Designing a minibinder against a HEPN domain-containing protein from Alphaproteobacteria

Target sequence: MNTGPSTYPGELATPDQVRRLADEYRKAAHHLLGLGRKGEPLSRAPFRFAAIHAVELYLNAFLLQQGQDAALVRGLQHNLAARTDLALQKGLVLRQRTVAHLHSMATNREYLVMRYGPETTATASQVNRLSATLDEVAAKVTTAILVTN

Starting binder sequence: SRRRRRRRRYLRFARRLLRAADSGSGGDFDEDEIDDFVDYDDDDDDDDEEIAQLLIAVATYVFFGSLPFDEYQERRYRRALRRLREILRRAR

Structure prediction before any mutation:
Amino acid sequence: MNTGPSTYPGELATPDQVRRLADEYRKAAHHLLGLGRKGEPLSRAPFRFAAIHAVELYLNAFLLQQGQDAALVRGLQHNLAARTDLALQKGLVLRQRTVAHLHSMATNREYLVMRYGPETTATASQVNRLSATLDEVAAKVTTAILVTN
Amino acid sequence: SRRRRRRRRYLRFARRLLRAADSGSGGDFDEDEIDDFVDYDDDDDDDDEEIAQLLIAVATYVFFGSLPFDEYQERRYRRALRRLREILRRAR
Repeated sequence: MNTGPSTYPGELATPDQVRRLADEYRKAAHHLLGLGRKGEPLSRAPFRFAAIHAVELYLNAFLLQQGQDAALVRGLQHNLAARTDLALQKGLVLRQRTVAHLHSMATNREYLVMRYGPETTATASQVNRLSATLDEVAAKVTTAILVTN
Repeated sequence: SRRRRRRRRYLRFARRLLRAADSGSGGDFDEDEIDDFVDYDDDDDDDDEEIAQLLIAVATYVFFGSLPFDEYQERRYRRALRRLREILRRAR
């Protein structure tokens, strides 16, 4: 076991701690959605950034709850498709359109677009689809962590 | 118009959701019905986007049974119901 002073952040986080962090990003995303403006795709980027990050954190919390090693979860980085597939393998049940949306966000690299690629925002998924995905993932992960524990 | 037909569809679904919420029954909803109002390309009308977001907030609570929700989610659900009732009243 490495006990050095530079332990990687999140290494000791519990599933519930990660879920609660995801909750804060979800709350922020809901607020940021209201700041978006009609016909201004860039004004939606803060919402998308917060929502995608919240989804990633919820899936991380679920994987930790299922006993996945923190280093494995960290090694997925921002590969949302791989993270989703592993969560499904471990028993998370998502609607087919939600799974397809999570995969499309990885294929289109929406994580990078919202942070570094403002010229490609036209490829971003629908705001309502992202809202629906976020809320479904949040609800199902929360149930898995709080009800089955 | 296409926009007007979409808004009527959203309001019809909202009435079904509110009836289910008032009765405490899940009704005969198919959870995939949520896709009828999340996958549109038109964000030209702020009212339609608002209605869709309210429907998502209510439908998530109804379809996915996320218990236990914290106080935030409970207030979000109740606010969405109240706002949908207001919109339906004005649409009469």

Everything said here about structure and binding comes from computational prediction, not from measurement.

Round 1 makes the changes E49Q, L67Y and Y72S. In the starting binder, the first parent, E49 in helix 3 forms a salt bridge with target R44, and loop residue L67 grazes target T143 and V147. Y72 in helix 4 rests against target K27 and H30 and hydrogen bonds to H30. The set is worth a look because it is predicted to impair binding. Q49 hydrogen bonds to target N128 instead, Y67 only brushes target R26, and S72 keeps just the K27 contact. Losing the salt bridge or the hold on H30 could explain the drop.

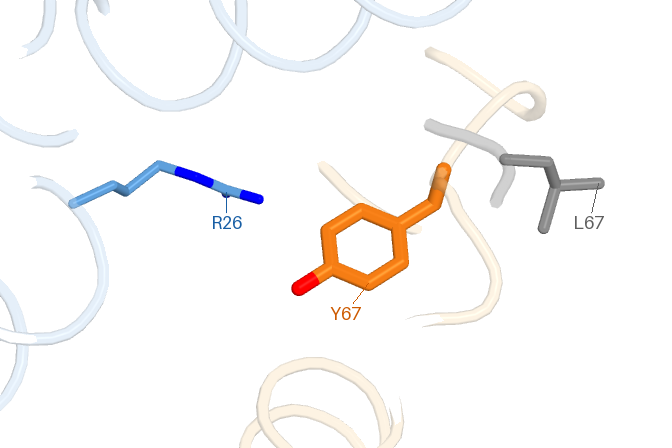
L67Y near target R26, with the old binder overlaid on the new pose, the old side chain gray, the new one orange and the target blue. These views use one predicted model apiece and draw its polar contacts as dashes; only those that persist from model to model count as bonds in the text.

Round 2 tries D32E and F37V in helix 2, where D32 forms a salt bridge with target R95 and F37 lightly contacts target N128. Carrying both, the binder is predicted to bind less well than the parent. E32 lies against R95 without the salt bridge, and V37 has no lasting target contact. The longer acid may place its charge poorly, though the missing aromatic ring could matter too.

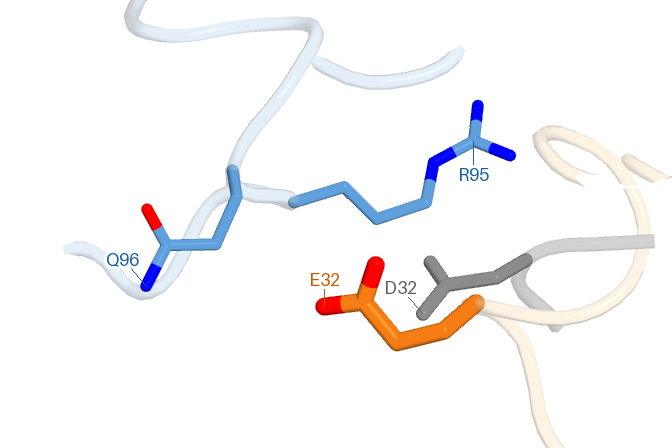
D32E with target R95 and Q96.

Round 3 combines Y40Q, Y72N and Q73M. Loop residue Y40 skims target Q126 and N128, Y72 holds target K27 and H30, and its neighbor Q73 hydrogen bonds to target R26. The modelled interaction keeps about the strength of the parent, which stays in place. Q40 makes a backbone hydrogen bond to Q126, M73 leans on R26, and N72 retains both the K27 contact and the hydrogen bond to H30. A small polar side chain may be enough at position 72 if that bond survives, although the other changes could be compensating.

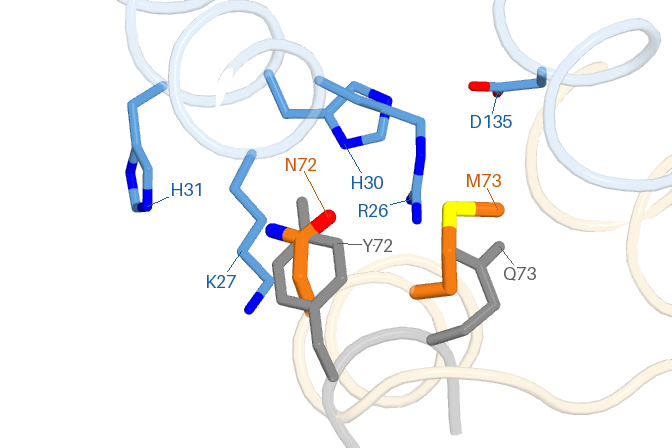
Y72N and Q73M with target R26, K27, H30, H31 and D135.

Round 4 brings in D46E, E49Y and Y72R. Loop residue D46 is in slight contact with target K38, E49 pairs with target R44, and Y72 sits on target K27 and H30. The model suggests that these leave affinity much lower than before. E46 rests on K38, and Y49 lies against R44 with a hydrogen bond in place of the salt bridge. R72 keeps K27 but bonds to target H31 instead of H30, and binder V38 loses target A132. Leaving H30 and putting a positive charge beside K27 are both plausible costs.

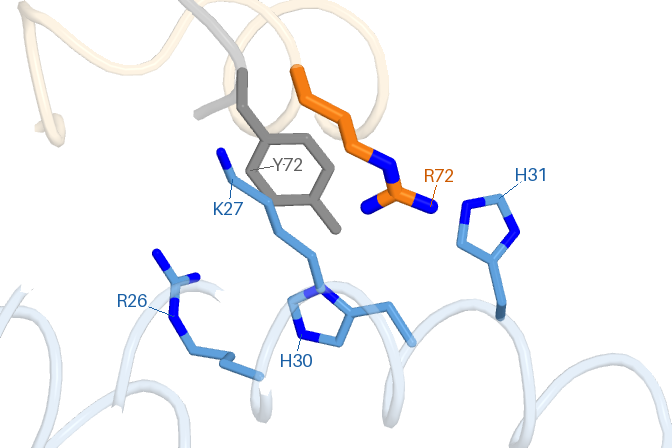
Y72R with target R26, K27, H30 and H31.

Round 5 pairs V38D with Y72E. Loop residue V38 nestles against target N128, R129 and A132, with a backbone-to-backbone hydrogen bond to R129, while Y72 engages target K27 and H30. The pair merits a look because it is predicted to impair binding severely. D38 forms salt bridges with target R95, R97 and R129, but binder D32 loses its bridge to R95 and binder D35 its bridge to R129. The new acid thus seems partly to compete with its neighbors. E72 shifts from H30 to H31 just as arginine does, which points to that shift more than to the sign of the charge.

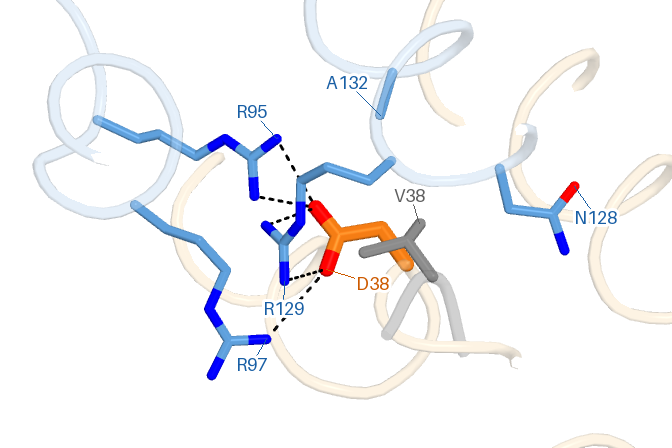
V38D with target R95, R97, N128, R129 and A132.

Round 6 tests D41N and Y72Q. Loop residue D41 only grazes target Q126, and Y72 has its contacts with target K27 and H30. With these changes, computed binding is much weaker than the parent's. N41 stays peripheral, near target Q126 and N128, while Q72 keeps K27 and lets go of H30. That loss is the clearest suspect, though removing an acid near a basic surface may add to it.

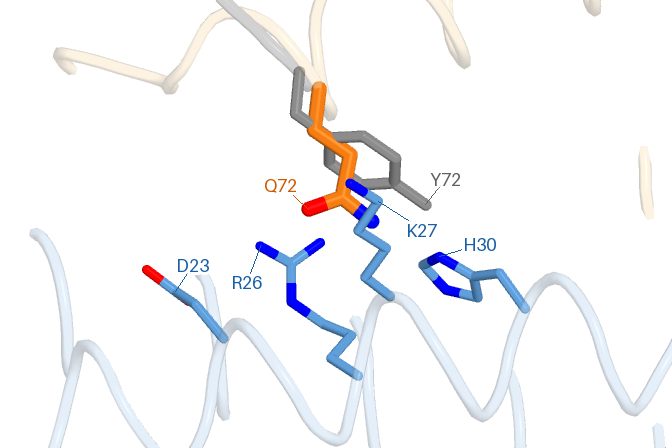
Y72Q with target D23, R26, K27 and H30.

Round 7 makes D32F, A57F and L67V. D32 pairs with target R95, A57 in helix 3 has no lasting target contact, and L67 brushes target T143 and V147. The predicted interaction loses a great deal of strength against the parent. F32 finds no partner, F57 only just reaches target D135, and V67 skims target A139 and V147. Binder V38 also loses target N128. The new rings apparently offer little in return for the salt bridge.

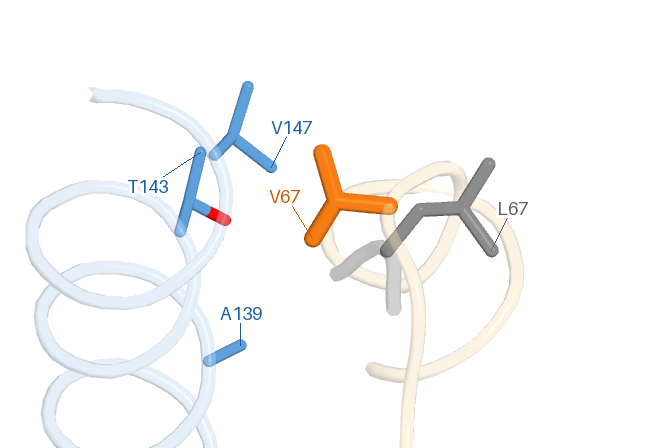
L67V with target A139, T143 and V147.

Round 8 introduces D35F, D44G and E49F. D35 in helix 2 forms salt bridges with target R95, R97 and R129, loop residue D44 has a backbone hydrogen bond to target K38, and E49 pairs with target R44. The model suggests that affinity ends up higher than before, and this variant becomes the parent. F35 rests on R95, G44 makes no lasting contact, and F49 settles among target L33, R44, V127 and N128. A phenyl ring suits the nonpolar L33 and V127 and the aliphatic stem of an arginine, so F49 is a likely contributor, but its effect cannot be separated from the others.

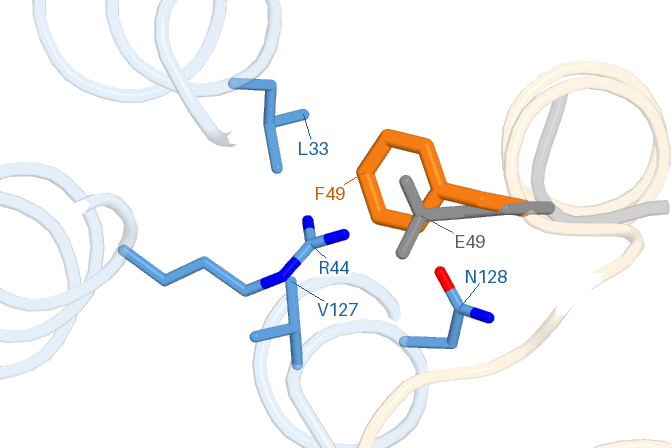
E49F with target L33, R44, V127 and N128.

Round 9 tries D41Q, D46K and R76S on the new parent. D41 and D46 lightly contact target Q126 and K38, respectively, and R76 in helix 4 lies against target H30. This set deserves a look because it is predicted to weaken binding sharply. Q41 grazes target N128, neither K46 nor S76 holds on to the target, and binder V38 loses N128. Serine is probably too short to cover H30, and lysine may be repelled by target K38.

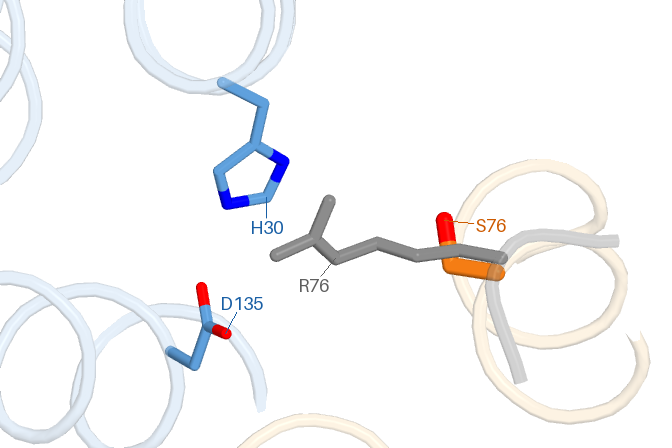
R76S with target H30 and D135.

Round 10 combines R19E and Y72F. R19 in helix 1 makes no lasting target contact, while Y72 now lies against target R26, K27 and H30 and still hydrogen bonds to H30. Carrying these, the binder is expected to be weaker than the parent. E19 stays off the target, and F72 keeps K27 and H30 but loses R26 and the hydrogen bond. The tyrosine hydroxyl therefore seems useful, although the charge reversal at position 19 could act indirectly.

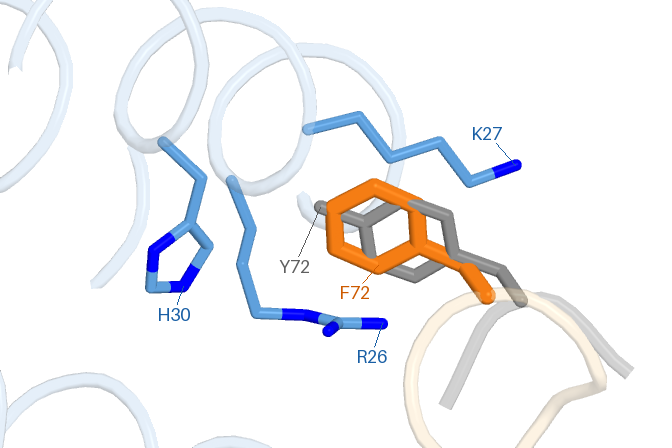
Y72F with target R26, K27 and H30.

Round 11 pairs R2A with Y40V. R2 in helix 1 has no regular target partner, and Y40 in this parent rests on target R97. The modelled interaction loses strength relative to the parent. A2 is also off the interface, and V40 leaves R97 and merely skims target Q126 and N128. A short, branched side chain may be unable to reach the arginine or to hold the loop in the same shape.

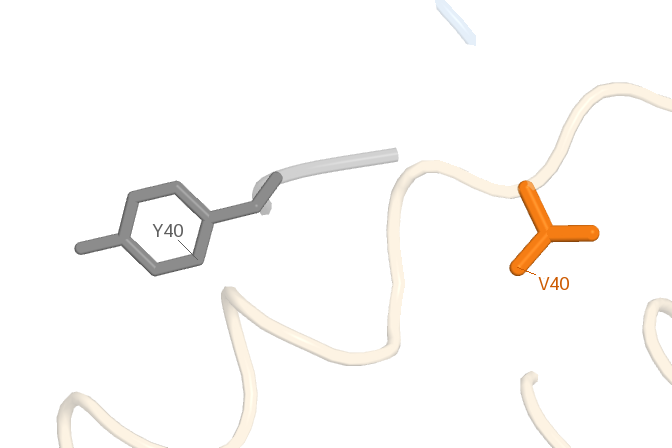
Y40V, with the old binder overlaid on the new pose and no target residue near enough to show.

Round 12 tests D22R, Y40P and D43E. D22 in helix 1 is away from the interface, Y40 lies on target R97, and loop residue D43 makes a backbone hydrogen bond to target Q126. The model puts affinity far lower than before. R22 remains out of contact, P40 moves onto Q126, and E43 only brushes Q126, without the hydrogen bond. Binder D36 gains a salt bridge with target R95. Proline restricts the backbone and may bend this loop away from its earlier fit.

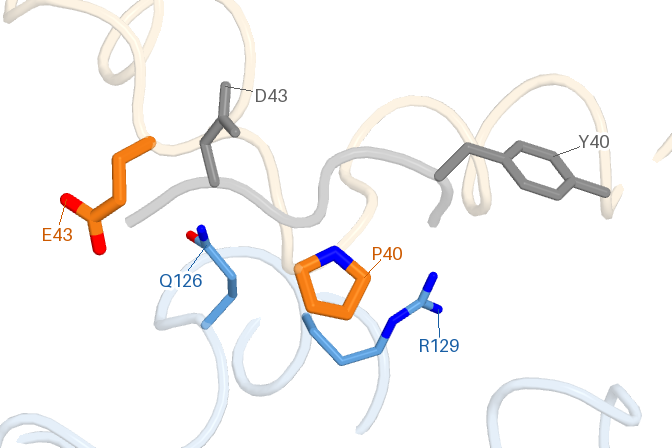
D43E and Y40P with target Q126 and R129, with the old binder overlaid on the new pose.

Round 13 makes L18V in helix 1 and F29V in a loop, where neither old residue has a lasting target contact. The pair is worth a look because it is predicted to improve binding, and the variant becomes the parent. Neither valine engages the target, but binder E31 gains a backbone hydrogen bond to target R95, binder F35 reaches target R97, and binder V38 recovers its backbone bond with target R129. The smaller side chains may let this stretch settle closer, though the contacts do not show how.

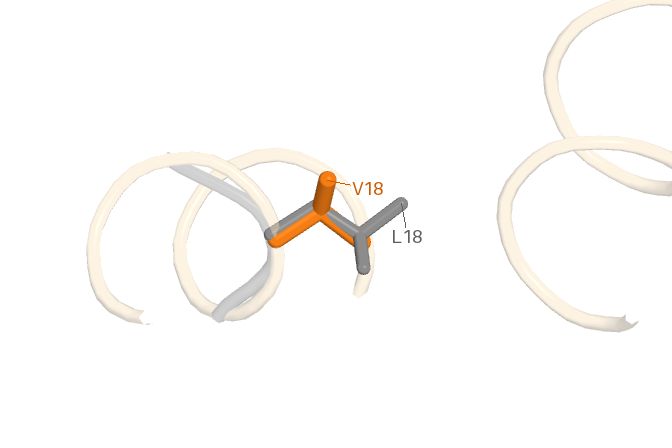
L18V, with no target residue near enough to show.

Round 14 brings in D32E, Q53K and F64T. D32 now only grazes target R95. In helix 3, Q53 rests on target L33 and hydrogen bonds to target N128 and S131, while F64 lies against target R95, E136 and K140. With these changes, predicted binding falls far below the parent's. E32 leans on R95, K53 keeps only L33, and T64 contacts target A139 instead of the old partners. Binder F49 also loses target R44, and binder Y72 loses target R26. Lysine cannot both donate and accept hydrogen bonds as an amide does, and threonine covers far less surface than phenylalanine, so either could be costly.

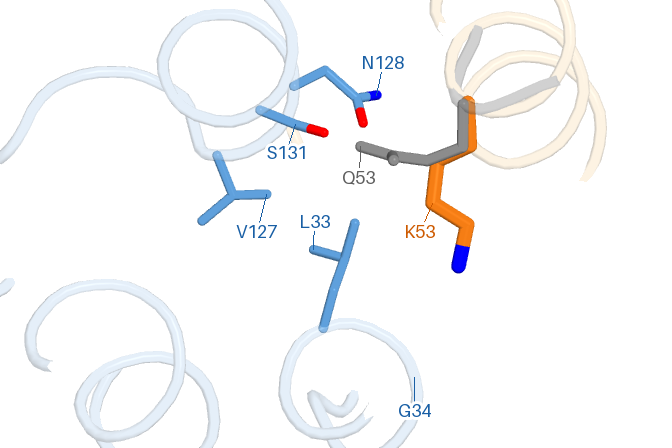
Q53K with target L33, G34, V127, N128 and S131.

Round 15 combines I34V, F35L and Q53I. I34 in helix 2 brushes target R95, F35 spreads across target R95, R97 and R129, and Q53 contacts target L33 and bonds to target N128 and S131. The computed interaction is far weaker than the parent's. V34 loses contact, L35 keeps only R95, and I53 touches L33 and N128 without hydrogen bonding. Binder E31 and V38 lose their backbone bonds, while binder D32 and D36 gain salt bridges with R95. Those bridges seem unable to replace the ring and the hydrogen bonds.

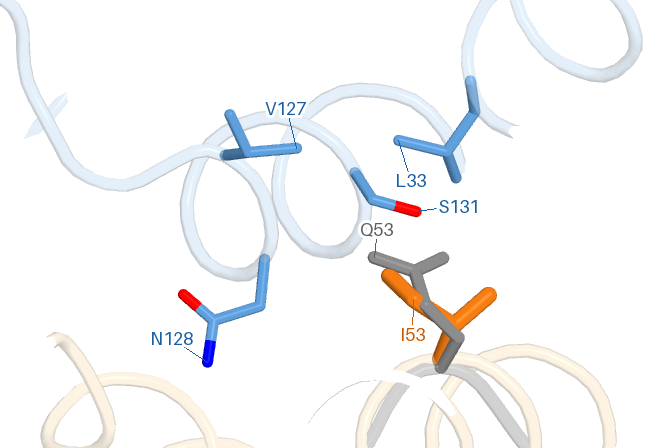
Q53I with target L33, V127, N128 and S131.

Round 16 tries F35W, V38L and D45Q. F35 covers target R95, R97 and R129, V38 sits against target N128 and R129 with a backbone bond to the latter, and loop residue D45 skims target K38. The model suggests that these leave affinity much reduced. W35 keeps the arginines and adds target T98, and Q45 rests on target G39, but L38 retains only N128. Binder D43 loses a salt bridge with target R44, binder I56 loses target D135, and binder F64 trades R95 for target A139. The bulkier side chains may push neighboring parts of the binder out of position.

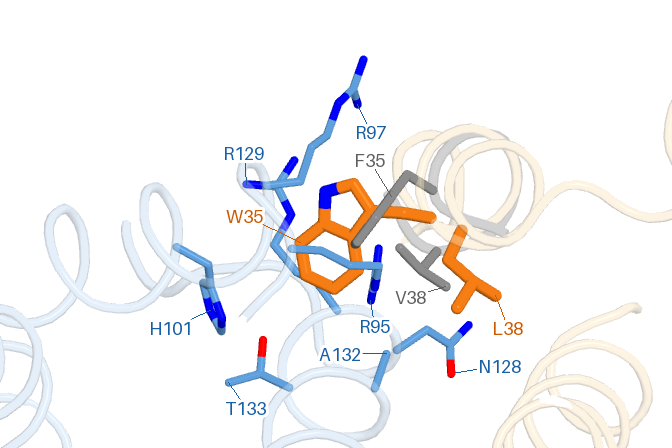
F35W and V38L with target R95, R97, H101, N128, R129, A132 and T133.

Round 17 makes D42Q, F49Y and L67T. Loop residue D42 grazes target Q126, F49 sits among target L33, R44, V127 and N128, and L67 has no lasting target contact. The set merits a look because it is predicted to impair binding greatly. Q42 loses contact, T67 brushes target V147, and Y49 keeps L33 and R44 but not V127 or N128. Binder E31 and V38 lose their backbone bonds, and binder F35 loses target R97, while binder D32 and D36 gain salt bridges. The added hydroxyl may fit poorly in this partly nonpolar site, though tyrosine is never tried here alone.

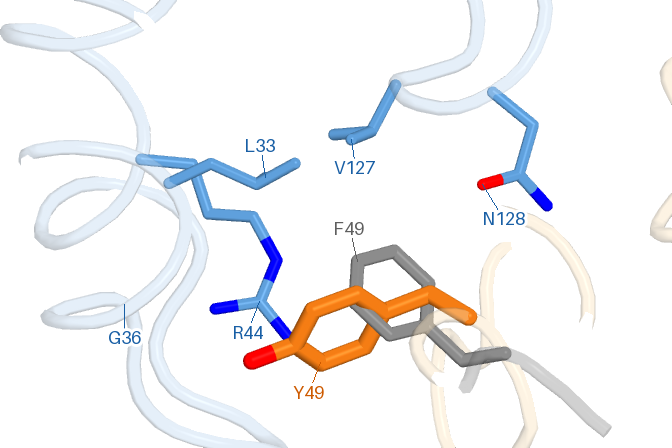
F49Y with target L33, G36, R44, V127 and N128.

The best design overall is the round 13 variant, which carries L18V, F29V, D35F, D44G and E49F. It is predicted to bind far better than the starting binder, and its modelled interface is confident.

Final binder sequence: SRRRRRRRRYLRFARRLVRAADSGSGGDVDEDEIFDFVDYDDDGDDDDFEIAQLLIAVATYVFFGSLPFDEYQERRYRRALRRLREILRRAR

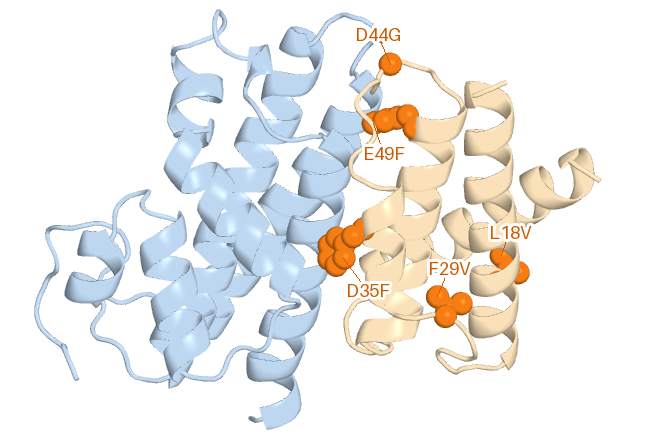
The whole final complex, with the target pale blue, the binder pale orange and the side chains that differ from the start as orange spheres.

Against this target, the predictions favor phenylalanines on the exposed basic and nonpolar surfaces: binder F35 across target R95, R97 and R129, F49 among target L33, R44, V127 and N128, and F64 against target R95, E136 and K140. They favor a compact V38, with backbone bonds from V38 to target R129 and from E31 to target R95. Binder I56 and T60 lie against the target helix around D135, and salt bridges join binder D39, D43 and R76 to target R129, R44 and D135, respectively. Position 53 appears to need an amide that bonds to target N128 and S131, and position 72 a side chain that hydrogen bonds to target H30, such as tyrosine or possibly asparagine.

The predictions disfavor giving up those hydrogen bonds, shrinking F64 or R76, replacing F35 or F49 even with similar residues, and putting an acid or a larger side chain at 38 or proline at 40. Extra salt bridges to the target's arginines do not by themselves bring better predicted binding. Since every round combines changes, each of these preferences is an inference.